The target is a BLUF domain-containing protein from Pirellulaceae.

Target sequence: MGQNNLENQLSRLIYCSETIKPLPMDGFMHIRRTTRDNNELNDITGLLAYGEGRFLQILEGSRDIVSETYARILDDPLHHSCCLIQFTSCSERFFDGWTMRHLTVQQDTLEQIGFFERFQPQLWSADRCLSFALKYSVWTGKNEADAHSALTAV

Starting nanobody, numbered sequentially along the chain: QVQLQESGGGLVQAGGSLRLSCAASGTIGFILTMGWYRQAPGKQREWVAGIFPDGSTSYADFVKGRFTISRDNAKNTVFLQMNSLKPEDTAVYYCNRFLVRRGRTYDPWGKGTQVTVSS

Predicted starting complex, target first:
Amino acid sequence: MGQNNLENQLSRLIYCSETIKPLPMDGFMHIRRTTRDNNELNDITGLLAYGEGRFLQILEGSRDIVSETYARILDDPLHHSCCLIQFTSCSERFFDGWTMRHLTVQQDTLEQIGFFERFQPQLWSADRCLSFALKYSVWTGKNEADAHSALTAV
Amino acid sequence: QVQLQESGGGLVQAGGSLRLSCAASGTIGFILTMGWYRQAPGKQREWVAGIFPDGSTSYADFVKGRFTISRDNAKNTVFLQMNSLKPEDTAVYYCNRFLVRRGRTYDPWGKGTQVTVSS
Repeated sequence: MGQNNLENQLSRLIYCSETIKPLPMDGFMHIRRTTRDNNELNDITGLLAYGEGRFLQILEGSRDIVSETYARILDDPLHHSCCLIQFTSCSERFFDGWTMRHLTVQQDTLEQIGFFERFQPQLWSADRCLSFALKYSVWTGKNEADAHSALTAV
Repeated sequence: QVQLQESGGGLVQAGGSLRLSCAASGTIGFILTMGWYRQAPGKQREWVAGIFPDGSTSYADFVKGRFTISRDNAKNTVFLQMNSLKPEDTAVYYCNRFLVRRGRTYDPWGKGTQVTVSS
């Protein structure tokens, strides 16, 4: 296969959505498993955050695969009110090695990382969504006794 | 393919100021998130400051308002304004991109820029 390099076509998509009713734990676990399995098969990396009855998801991968993945998400009955925040080419994955980084959003943690509003990604810019994802990921890694935090990196 | 070049270090008396620059090249992407780090002789490299995609910033506790990180997206350059410098700030300063990675470390470190603060 010629010079068609995934890095040359690498893209990042950010969207948010809602669930029609409070999502029970087994529904959330199903979404987590299905997302992880699909992403591994399709070389997608990213982050899925859930809080306040809303999802924020970041997908990184080839443009056509990310497009197809988002189309399937739009058809998923567990999501409604999907709002595409950004879809752009990018030079590098922010979540490399993560088939999907999963976060459950807690207000206390939001405040610790400098977010004093509620988790309402539908009101956030793409850059604010990325900052949230990066800062929250560092915070949870630190609390999971993970030594690779960017804020404490050696 | 990202190449990082730190500059702006030097010798300064305690209480003085320096402005460090970090130029990134070799990629189409902008510097969305960057950190400054430092390493004194015989010590571990430690994080100093970070800037994030929405322009928000974060600082290590020892900075105590003395340093300011900023960026110029048009020039793909990040800065560290260092005021009220102390001899304890003597170190080689490095910049690097922040990414959430599993099983990977930072991009290759540059040569850094030496900051020496005399008493």

Every structure and binding outcome here is computed, and none is measured.

## Mutant 1

Looking at F52L + Y106D, the predicted binding verdict is strongly unfavorable. In the starting nanobody, Phe52 of CDR2 rests against the target's helical Leu134 and Lys135, while Tyr106 of CDR3 only grazes the target's Ser149. The mutant cannot be placed reliably on the target. Leucine may cover that helix less well than a broad ring, though the added charge could also matter. The start remains our working design.

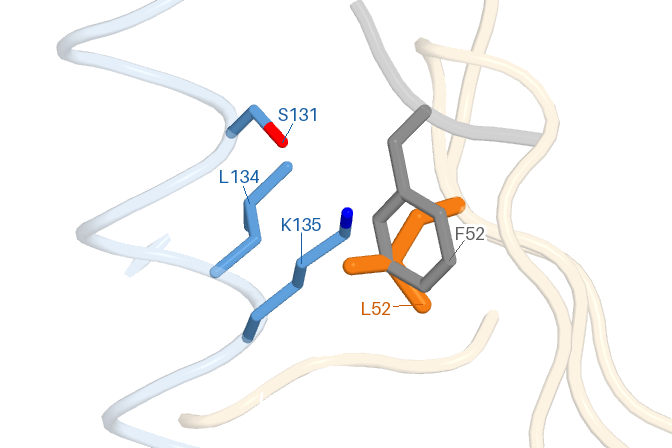
F52L is shown near the target's Ser131, Leu134 and Lys135, with the old side chain gray, the new one orange and target residues blue. Only one of the repeated predictions is pictured each time, with dashes for its possible hydrogen bonds; the text goes by what most predictions agree on, which may be fewer bonds.

## Mutant 2

In D54S + R102Y, the modelled bond with the target is far weaker than in the working design. Asp54 of CDR2 forms a salt bridge with the target's Arg128 and hydrogen-bonds to its Ser131. Arg102 of CDR3 pairs backbones with the target's Asp96 and lies against its Gly97 and Trp98. No dependable binding mode emerges. Serine cannot supply the salt bridge, a plausible cost, but we cannot separate that from the tyrosine's effect.

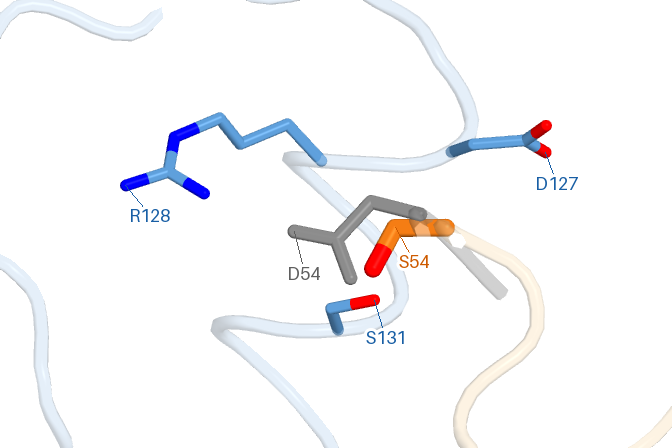
D54S is overlaid on the earlier pose, beside the target's Asp127, Arg128 and Ser131.

## Mutant 3

With F98L + V100G, the predicted interaction is weakened. In CDR3, Phe98 touches the target's Leu134, Val138 and Ala150, whereas leucine finds no lasting partner. Val100 sits against the target's Phe95, Leu134 and Ser137 and pairs backbones with its Phe94, whereas glycine only brushes its Asp96. The framework's Trp47 also loses the target's Leu151. Shrinking both side chains probably leaves too much hydrophobic surface uncovered.

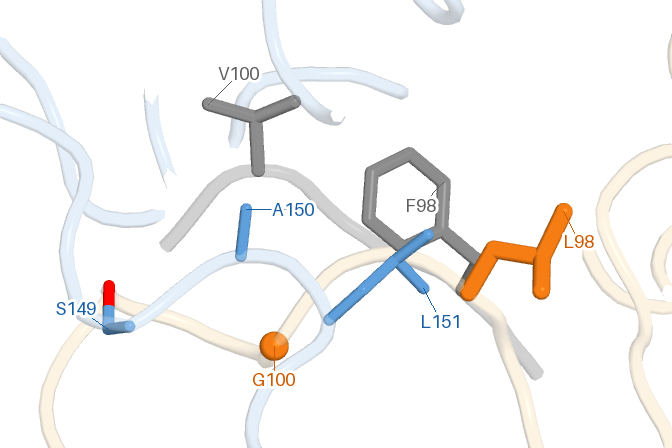
V100G and F98L appear with the target's Ser149, Ala150 and Leu151, the old binder overlaid on the new pose.

## Mutant 4

T33G + V100P + R102G brings a predicted gain in affinity and becomes the working design. Proline at 100 gives up valine's backbone hydrogen bond but nestles against the target's Phe94, Phe95 and Leu134. The glycines make lighter contact than their predecessors, Gly33 of CDR1 with the target's Leu134 and Gly102 with its Asp96 to Trp98.

The nanobody shifts: its Arg101 reaches the target's Trp98, while its Phe98 and Leu99 lose the target's Val138 and Phe94, respectively. A rigid proline with a flexible glycine nearby may let CDR3 settle better, though no single mutation can take the credit.

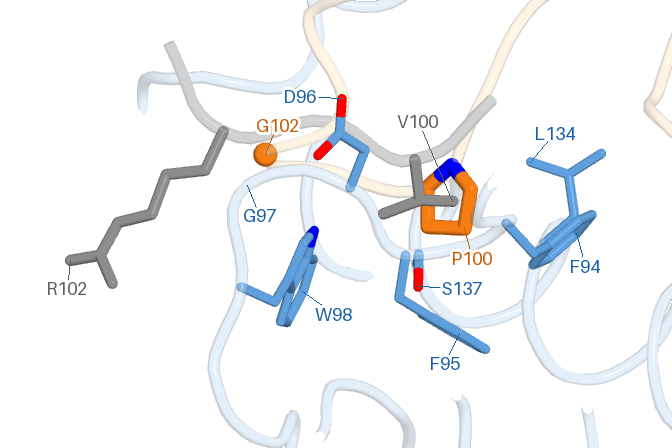
V100P and R102G are shown with the target's Phe94 to Trp98, Leu134 and Ser137.

## Mutant 5

For P53F + F98W + G102R, the computed verdict is heavily unfavorable. Pro53 of CDR2 fits against the target's Asp127, Leu130 and Ser131, and the binder's Phe98 leans on the target's Leu134. Gly102 skims the target loop around Gly97. All three side chains grow, and the model finds no convincing placement. Crowding is a reasonable suspicion, but we cannot say where.

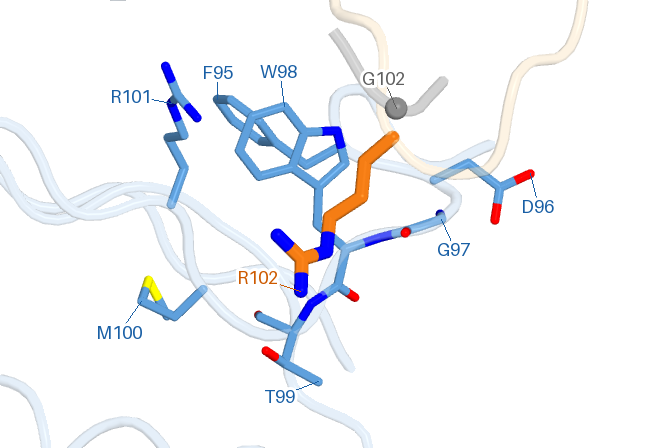
G102R is overlaid on the earlier pose, alongside the target's Phe95 to Arg101.

## Mutant 6

In F52K + G103K + T105R, the bond is predicted to be much weaker than in the working design. In CDR3, Gly103 pairs backbones with the target's Asp96, and Thr105 has no regular partner. The mutant's position on the target is uncertain. Lysine at 52 replaces a ring with a positive charge beside the target's Lys135, which could repel it, and losing Gly103 may strain the loop.

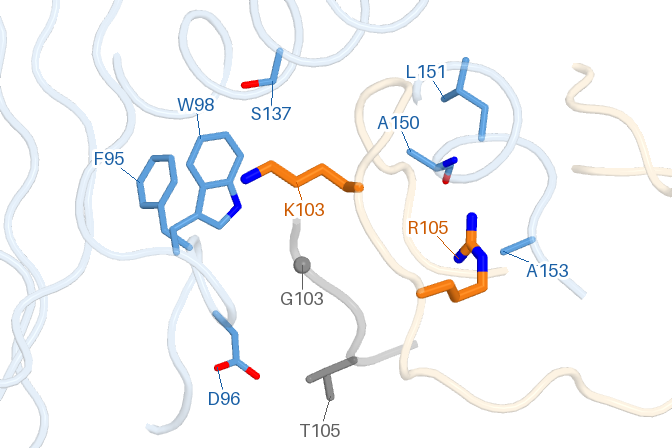
G103K and T105R are overlaid on the earlier pose, with target residues including Asp96, Trp98 and Leu151.

## Mutant 7

With I31Q + P53H + G102M, the modelled interaction is greatly weakened. Ile31 of CDR1 makes only glancing contact with the target's Arg12, Phe94 and Leu130, so it has little to lose directly. Histidine replaces the compact Pro53 against the target helix, and methionine adds bulk where Gly102 passes the target loop. Either could disturb the fit, but no reliable complex is available to tell us.

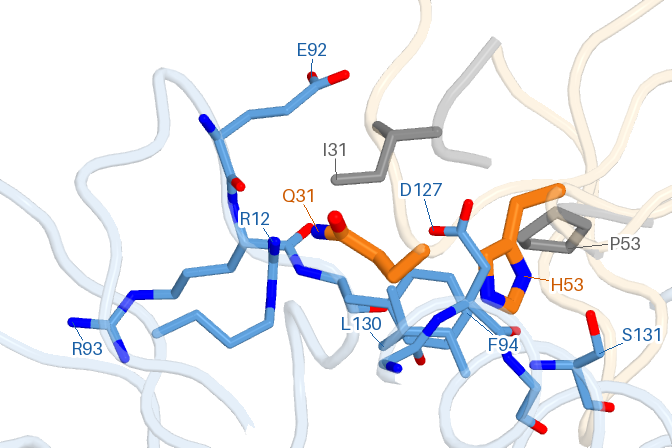
I31Q and P53H are overlaid on the earlier pose, near the target's Arg12, Phe94, Asp127 and Leu130.

## Mutant 8

F52V + Y106R gives a predicted loss in affinity. Valine keeps Phe52's partners, the target's Leu134 and Lys135, and adds its Ser131. The binder's Phe98 also regains the target's Val138. Arginine at 106 gives up tyrosine's faint contact with the target's Ala150 and Leu151. These contacts don't readily explain the loss, although valine may cover the same residues less fully than a ring.

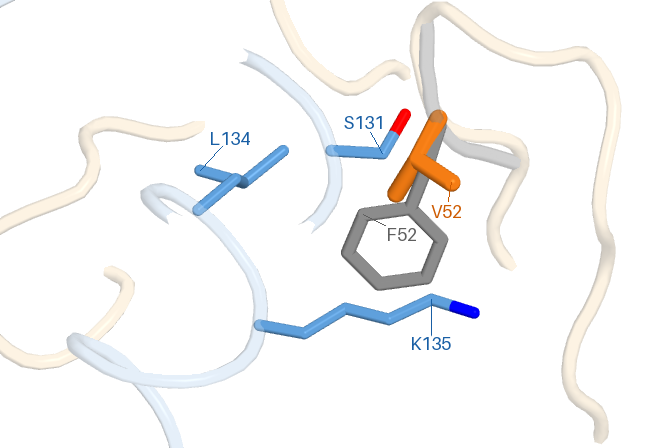
F52V is shown with the target's Ser131, Leu134 and Lys135.

## Mutant 9

Looking at D54W + Y106I, the predicted verdict is sharply unfavorable, with no trustworthy docked arrangement. Tryptophan puts a large neutral ring where the binder's Asp54 meets the target's Arg128 and Ser131, while isoleucine replaces the lightly engaged Tyr106. Small serine and bulky tryptophan at 54 have both appeared in much poorer mutants. That suggests the negative charge matters, though neither is tested alone.

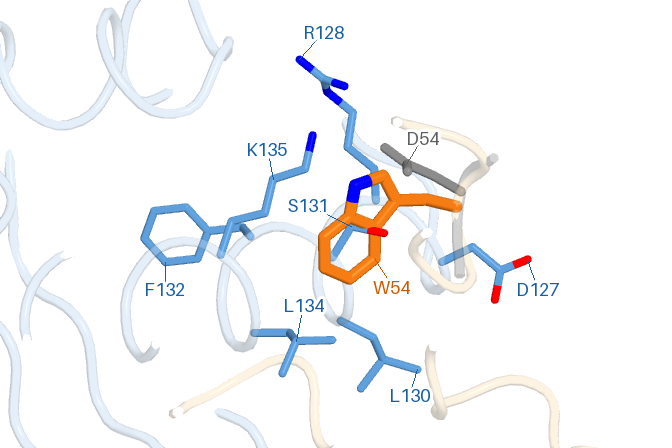
D54W is overlaid on the earlier pose, by the target's Asp127, Arg128 and Ser131.

## Mutant 10

In L32K + R101H + G102S, the computed bond is weaker than in the working design. Lysine at 32, in CDR1, still meets the target's Phe94 as leucine does, and histidine at 101 retains arginine's contact with the target's Trp98. Serine at 102 loses glycine's light touch on that loop. The nanobody moves, and its Pro100 leaves the target's Phe94. That lost packing, along with a charge beside the ring, may account for the decline.

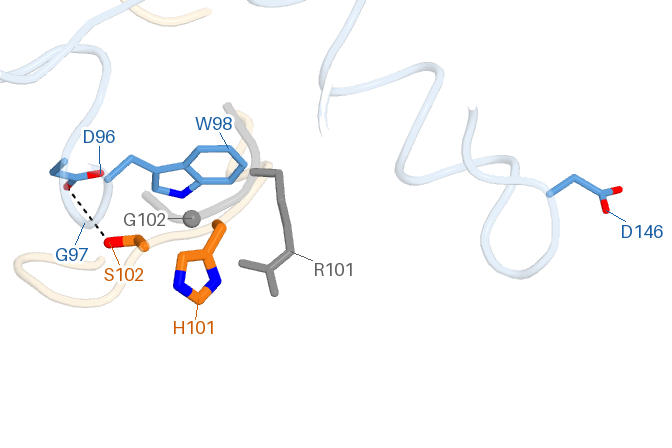
R101H and G102S are shown with the target's Asp96, Gly97, Trp98 and Asp146.

## Mutant 11

With P53N + Y106F, the predicted interaction is severely weakened, and the binding mode is unresolved. The binder's Tyr106 loses only a hydroxyl at the edge of the interface, so suspicion falls on position 53. Asparagine is fairly small, which suggests bulk is not the whole story there. Proline may both shape the CDR2 turn and offer a nonpolar face to the target's Leu130.

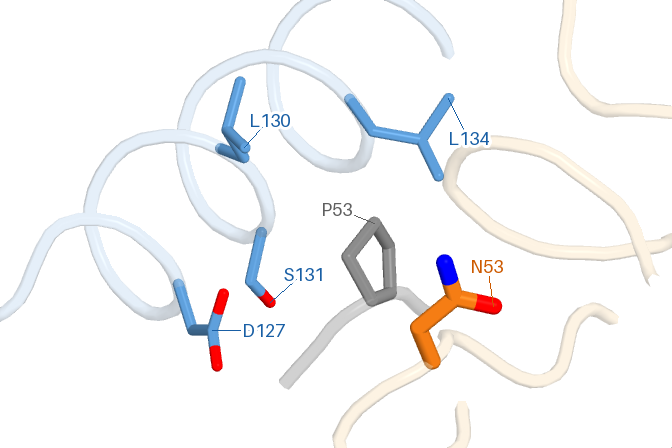
P53N is shown with the target's Asp127, Leu130, Ser131 and Leu134.

## Mutant 12

F52G + S56F + G102A produces a large predicted loss in affinity. Glycine removes the ring that covers the target's Leu134 and Lys135. Phenylalanine at 56, also in CDR2, removes the hydroxyl that can hydrogen-bond to that lysine. Alanine slightly enlarges the binder's Gly102. The model cannot settle on a placement, plausibly because CDR2's hold around the target's Lys135 is undone.

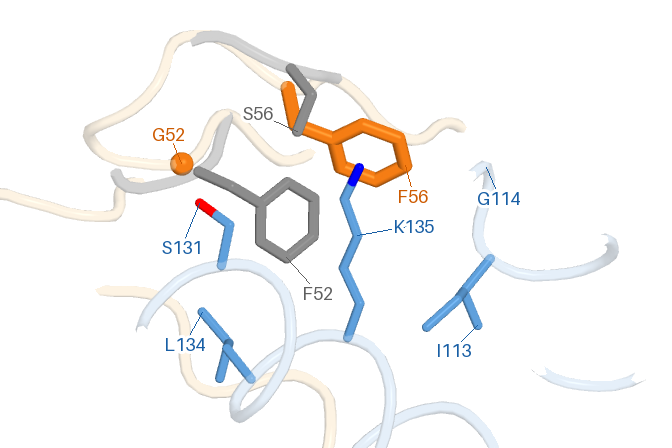
S56F and F52G are overlaid on the earlier pose, near the target's Ser131, Leu134 and Lys135.

## Mutant 13

For I28F + P53S + P100H, the modelled verdict is strongly unfavorable. Ile28 of CDR1 lies against the target's Glu92. The binder's Pro53 meets the target helix, and its Pro100 sits among the target's Phe94, Phe95 and Leu134. No credible complex results. Swapping both prolines for polar residues probably costs loop rigidity and nonpolar contact together, and the larger side chain at 28 may contribute.

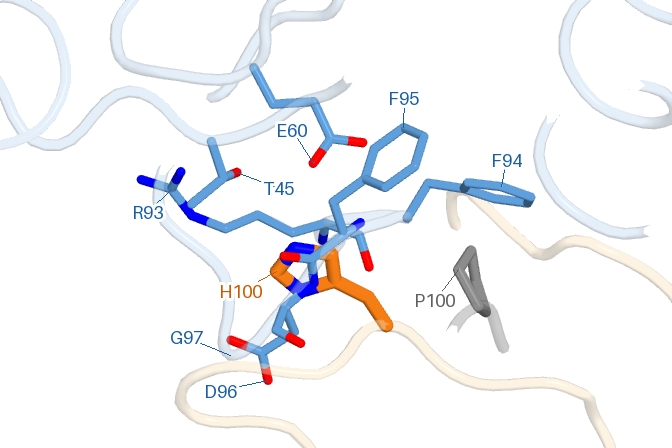
P100H is overlaid on the earlier pose, with the target's Arg93 to Gly97.

## Mutant 14

In F98M + R101F, the predicted bond is stronger, and this becomes the working design. Methionine keeps Phe98's contact with the target's Leu134. The binder's Arg101 lies against the target's Trp98, but phenylalanine there reaches the target's Leu47, Phe95, Arg101, Leu103, Tyr136 and Ser137. It also makes hydrogen bonds involving the backbone with the target's Trp98 and Ser137.

The nanobody shifts, bringing its Trp47 against the target's Val138. A ring entering this largely hydrophobic pocket between strands and helix is the likeliest explanation, although methionine may help.

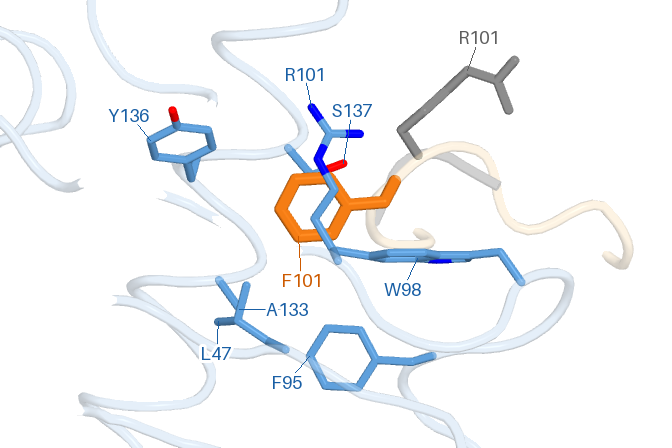
R101F is shown among the target's Leu47, Phe95, Trp98, Arg101, Tyr136 and Ser137.

## Mutant 15

With T57F + L99I, the computed interaction is strengthened, and we carry both mutations forward. Thr57 of CDR2 has no steady partner, while phenylalanine just reaches the target's Lys135. Isoleucine at 99, in CDR3, keeps leucine's light contact with the target's Leu134 and Ser137 and also brushes its Phe94 and Asp96. Such faint contacts explain little, though branched isoleucine might steady the loop.

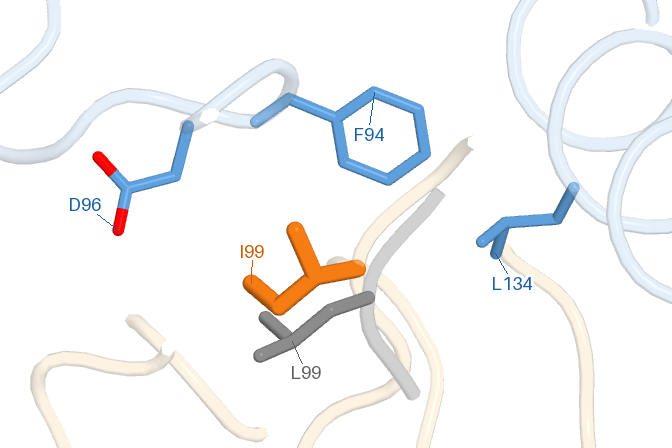
L99I is shown with the target's Phe94, Asp96 and Leu134.

## Mutant 16

G33T + G102R gives a steep predicted loss in affinity. Both restore starting residues. Threonine meets the target's Phe94, where Gly33 only skims its Leu134. Arginine grazes the target's Asp96 and Gly97, where Gly102 now has no steady partner.

The nanobody shifts, however. Its Met98 loses the target's Leu134, its Pro100 loses the target's Phe94, and its Phe101 trades the target's Leu103 for Trp98. One or both glycines seem to allow the neighboring residues to seat properly.

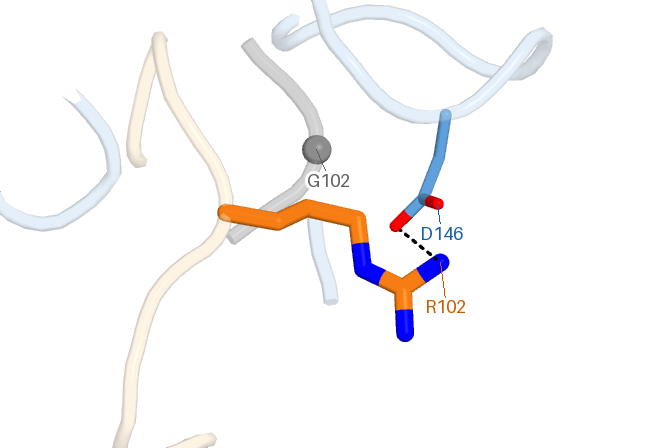
G102R appears with the target's Asp146, the old binder overlaid on the new pose.

## Mutant 17

Looking at G33F + F52I + R104M, the predicted verdict is very unfavorable, and the placement is unreliable. Arg104 of CDR3 holds the target's Asp96 through backbone pairing and a salt bridge, and methionine cannot provide the charge. The mutant also loses the Phe52 ring and adds bulk at 33, both beside the target's Leu134. Any of these could be responsible.

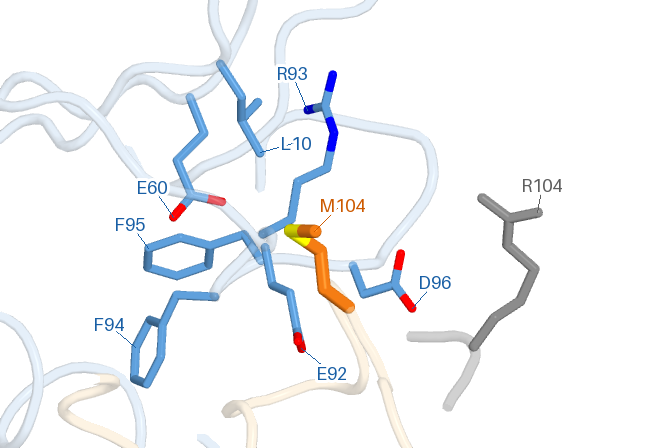
R104M is overlaid on the earlier pose, near the target's Glu92 to Asp96.

## Mutant 18

In P53F + P100L, the modelled bond is far weaker than in the working design. The binder's Pro53 now touches the target's Phe94 and Leu134 as well as Asp127, Leu130 and Ser131. Its Pro100 meets the target's Phe94, Phe95 and Leu134. Both replacements are hydrophobic, yet no dependable binding mode emerges. Compact size and backbone shape may matter more here than added nonpolar surface.

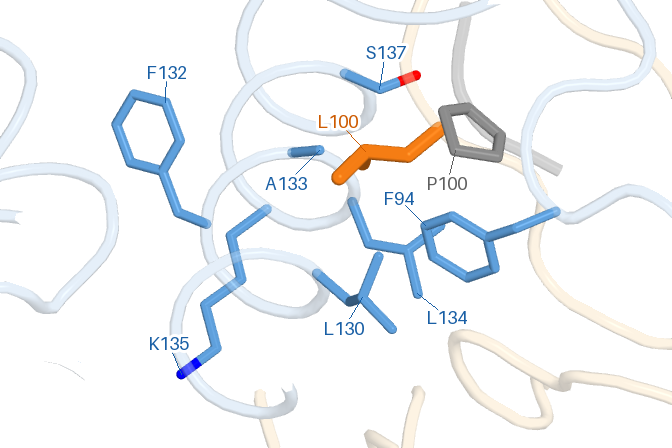
P100L is overlaid on the earlier pose, with the target's Phe94, Leu134 and Ser137.

## What the predictions favor

The best design overall is mutant 15, which carries T33G + T57F + F98M + L99I + V100P + R101F + R102G. Its predicted binding is far better than the start's, and its interface is modelled with confidence.

Final sequence: QVQLQESGGGLVQAGGSLRLSCAASGTIGFILGMGWYRQAPGKQREWVAGIFPDGSFSYADFVKGRFTISRDNAKNTVFLQMNSLKPEDTAVYYCNRMIPFGGRTYDPWGKGTQVTVSS

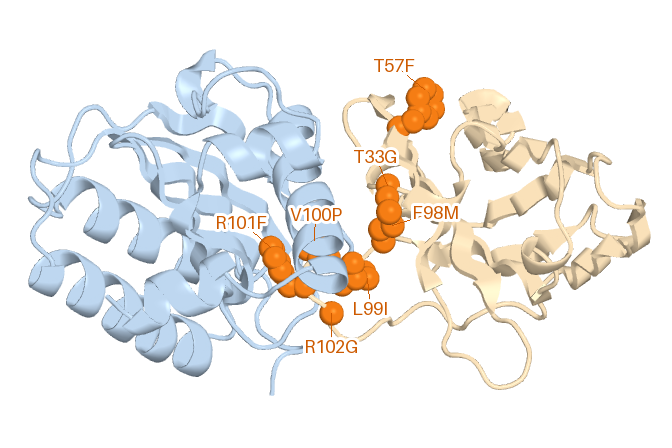
The whole final complex shows the target in pale blue, the binder in pale orange and side chains that differ from the start as orange spheres.

Along the target's helix, the predictions favor the original CDR2 contacts: aromatic Phe52 over Leu134 and Lys135, compact Pro53 against Leu130, acidic Asp54 facing Arg128 and Ser131, and Ser56 hydrogen-bonding to Lys135.

Around the target's Phe94, Phe95 and Leu134, they favor nonpolar side chains, supplied by the binder's Leu32, Met98 and Pro100. A phenylalanine at binder position 101 suits the pocket by the target's Arg101, Leu103 and Ser137. The target's acidic Glu92 and Asp96 are matched by the binder's Arg97 and Arg104.

The predictions disfavor replacing either proline, removing the ring at 52 or the charge at 54, and adding side chains at 33 and 102. Since every mutant combines mutations, these preferences are inferred from recurring patterns. Together they point to a binder that covers the target's hydrophobic patch, pairs the charges around it and keeps glycines where its loops need room.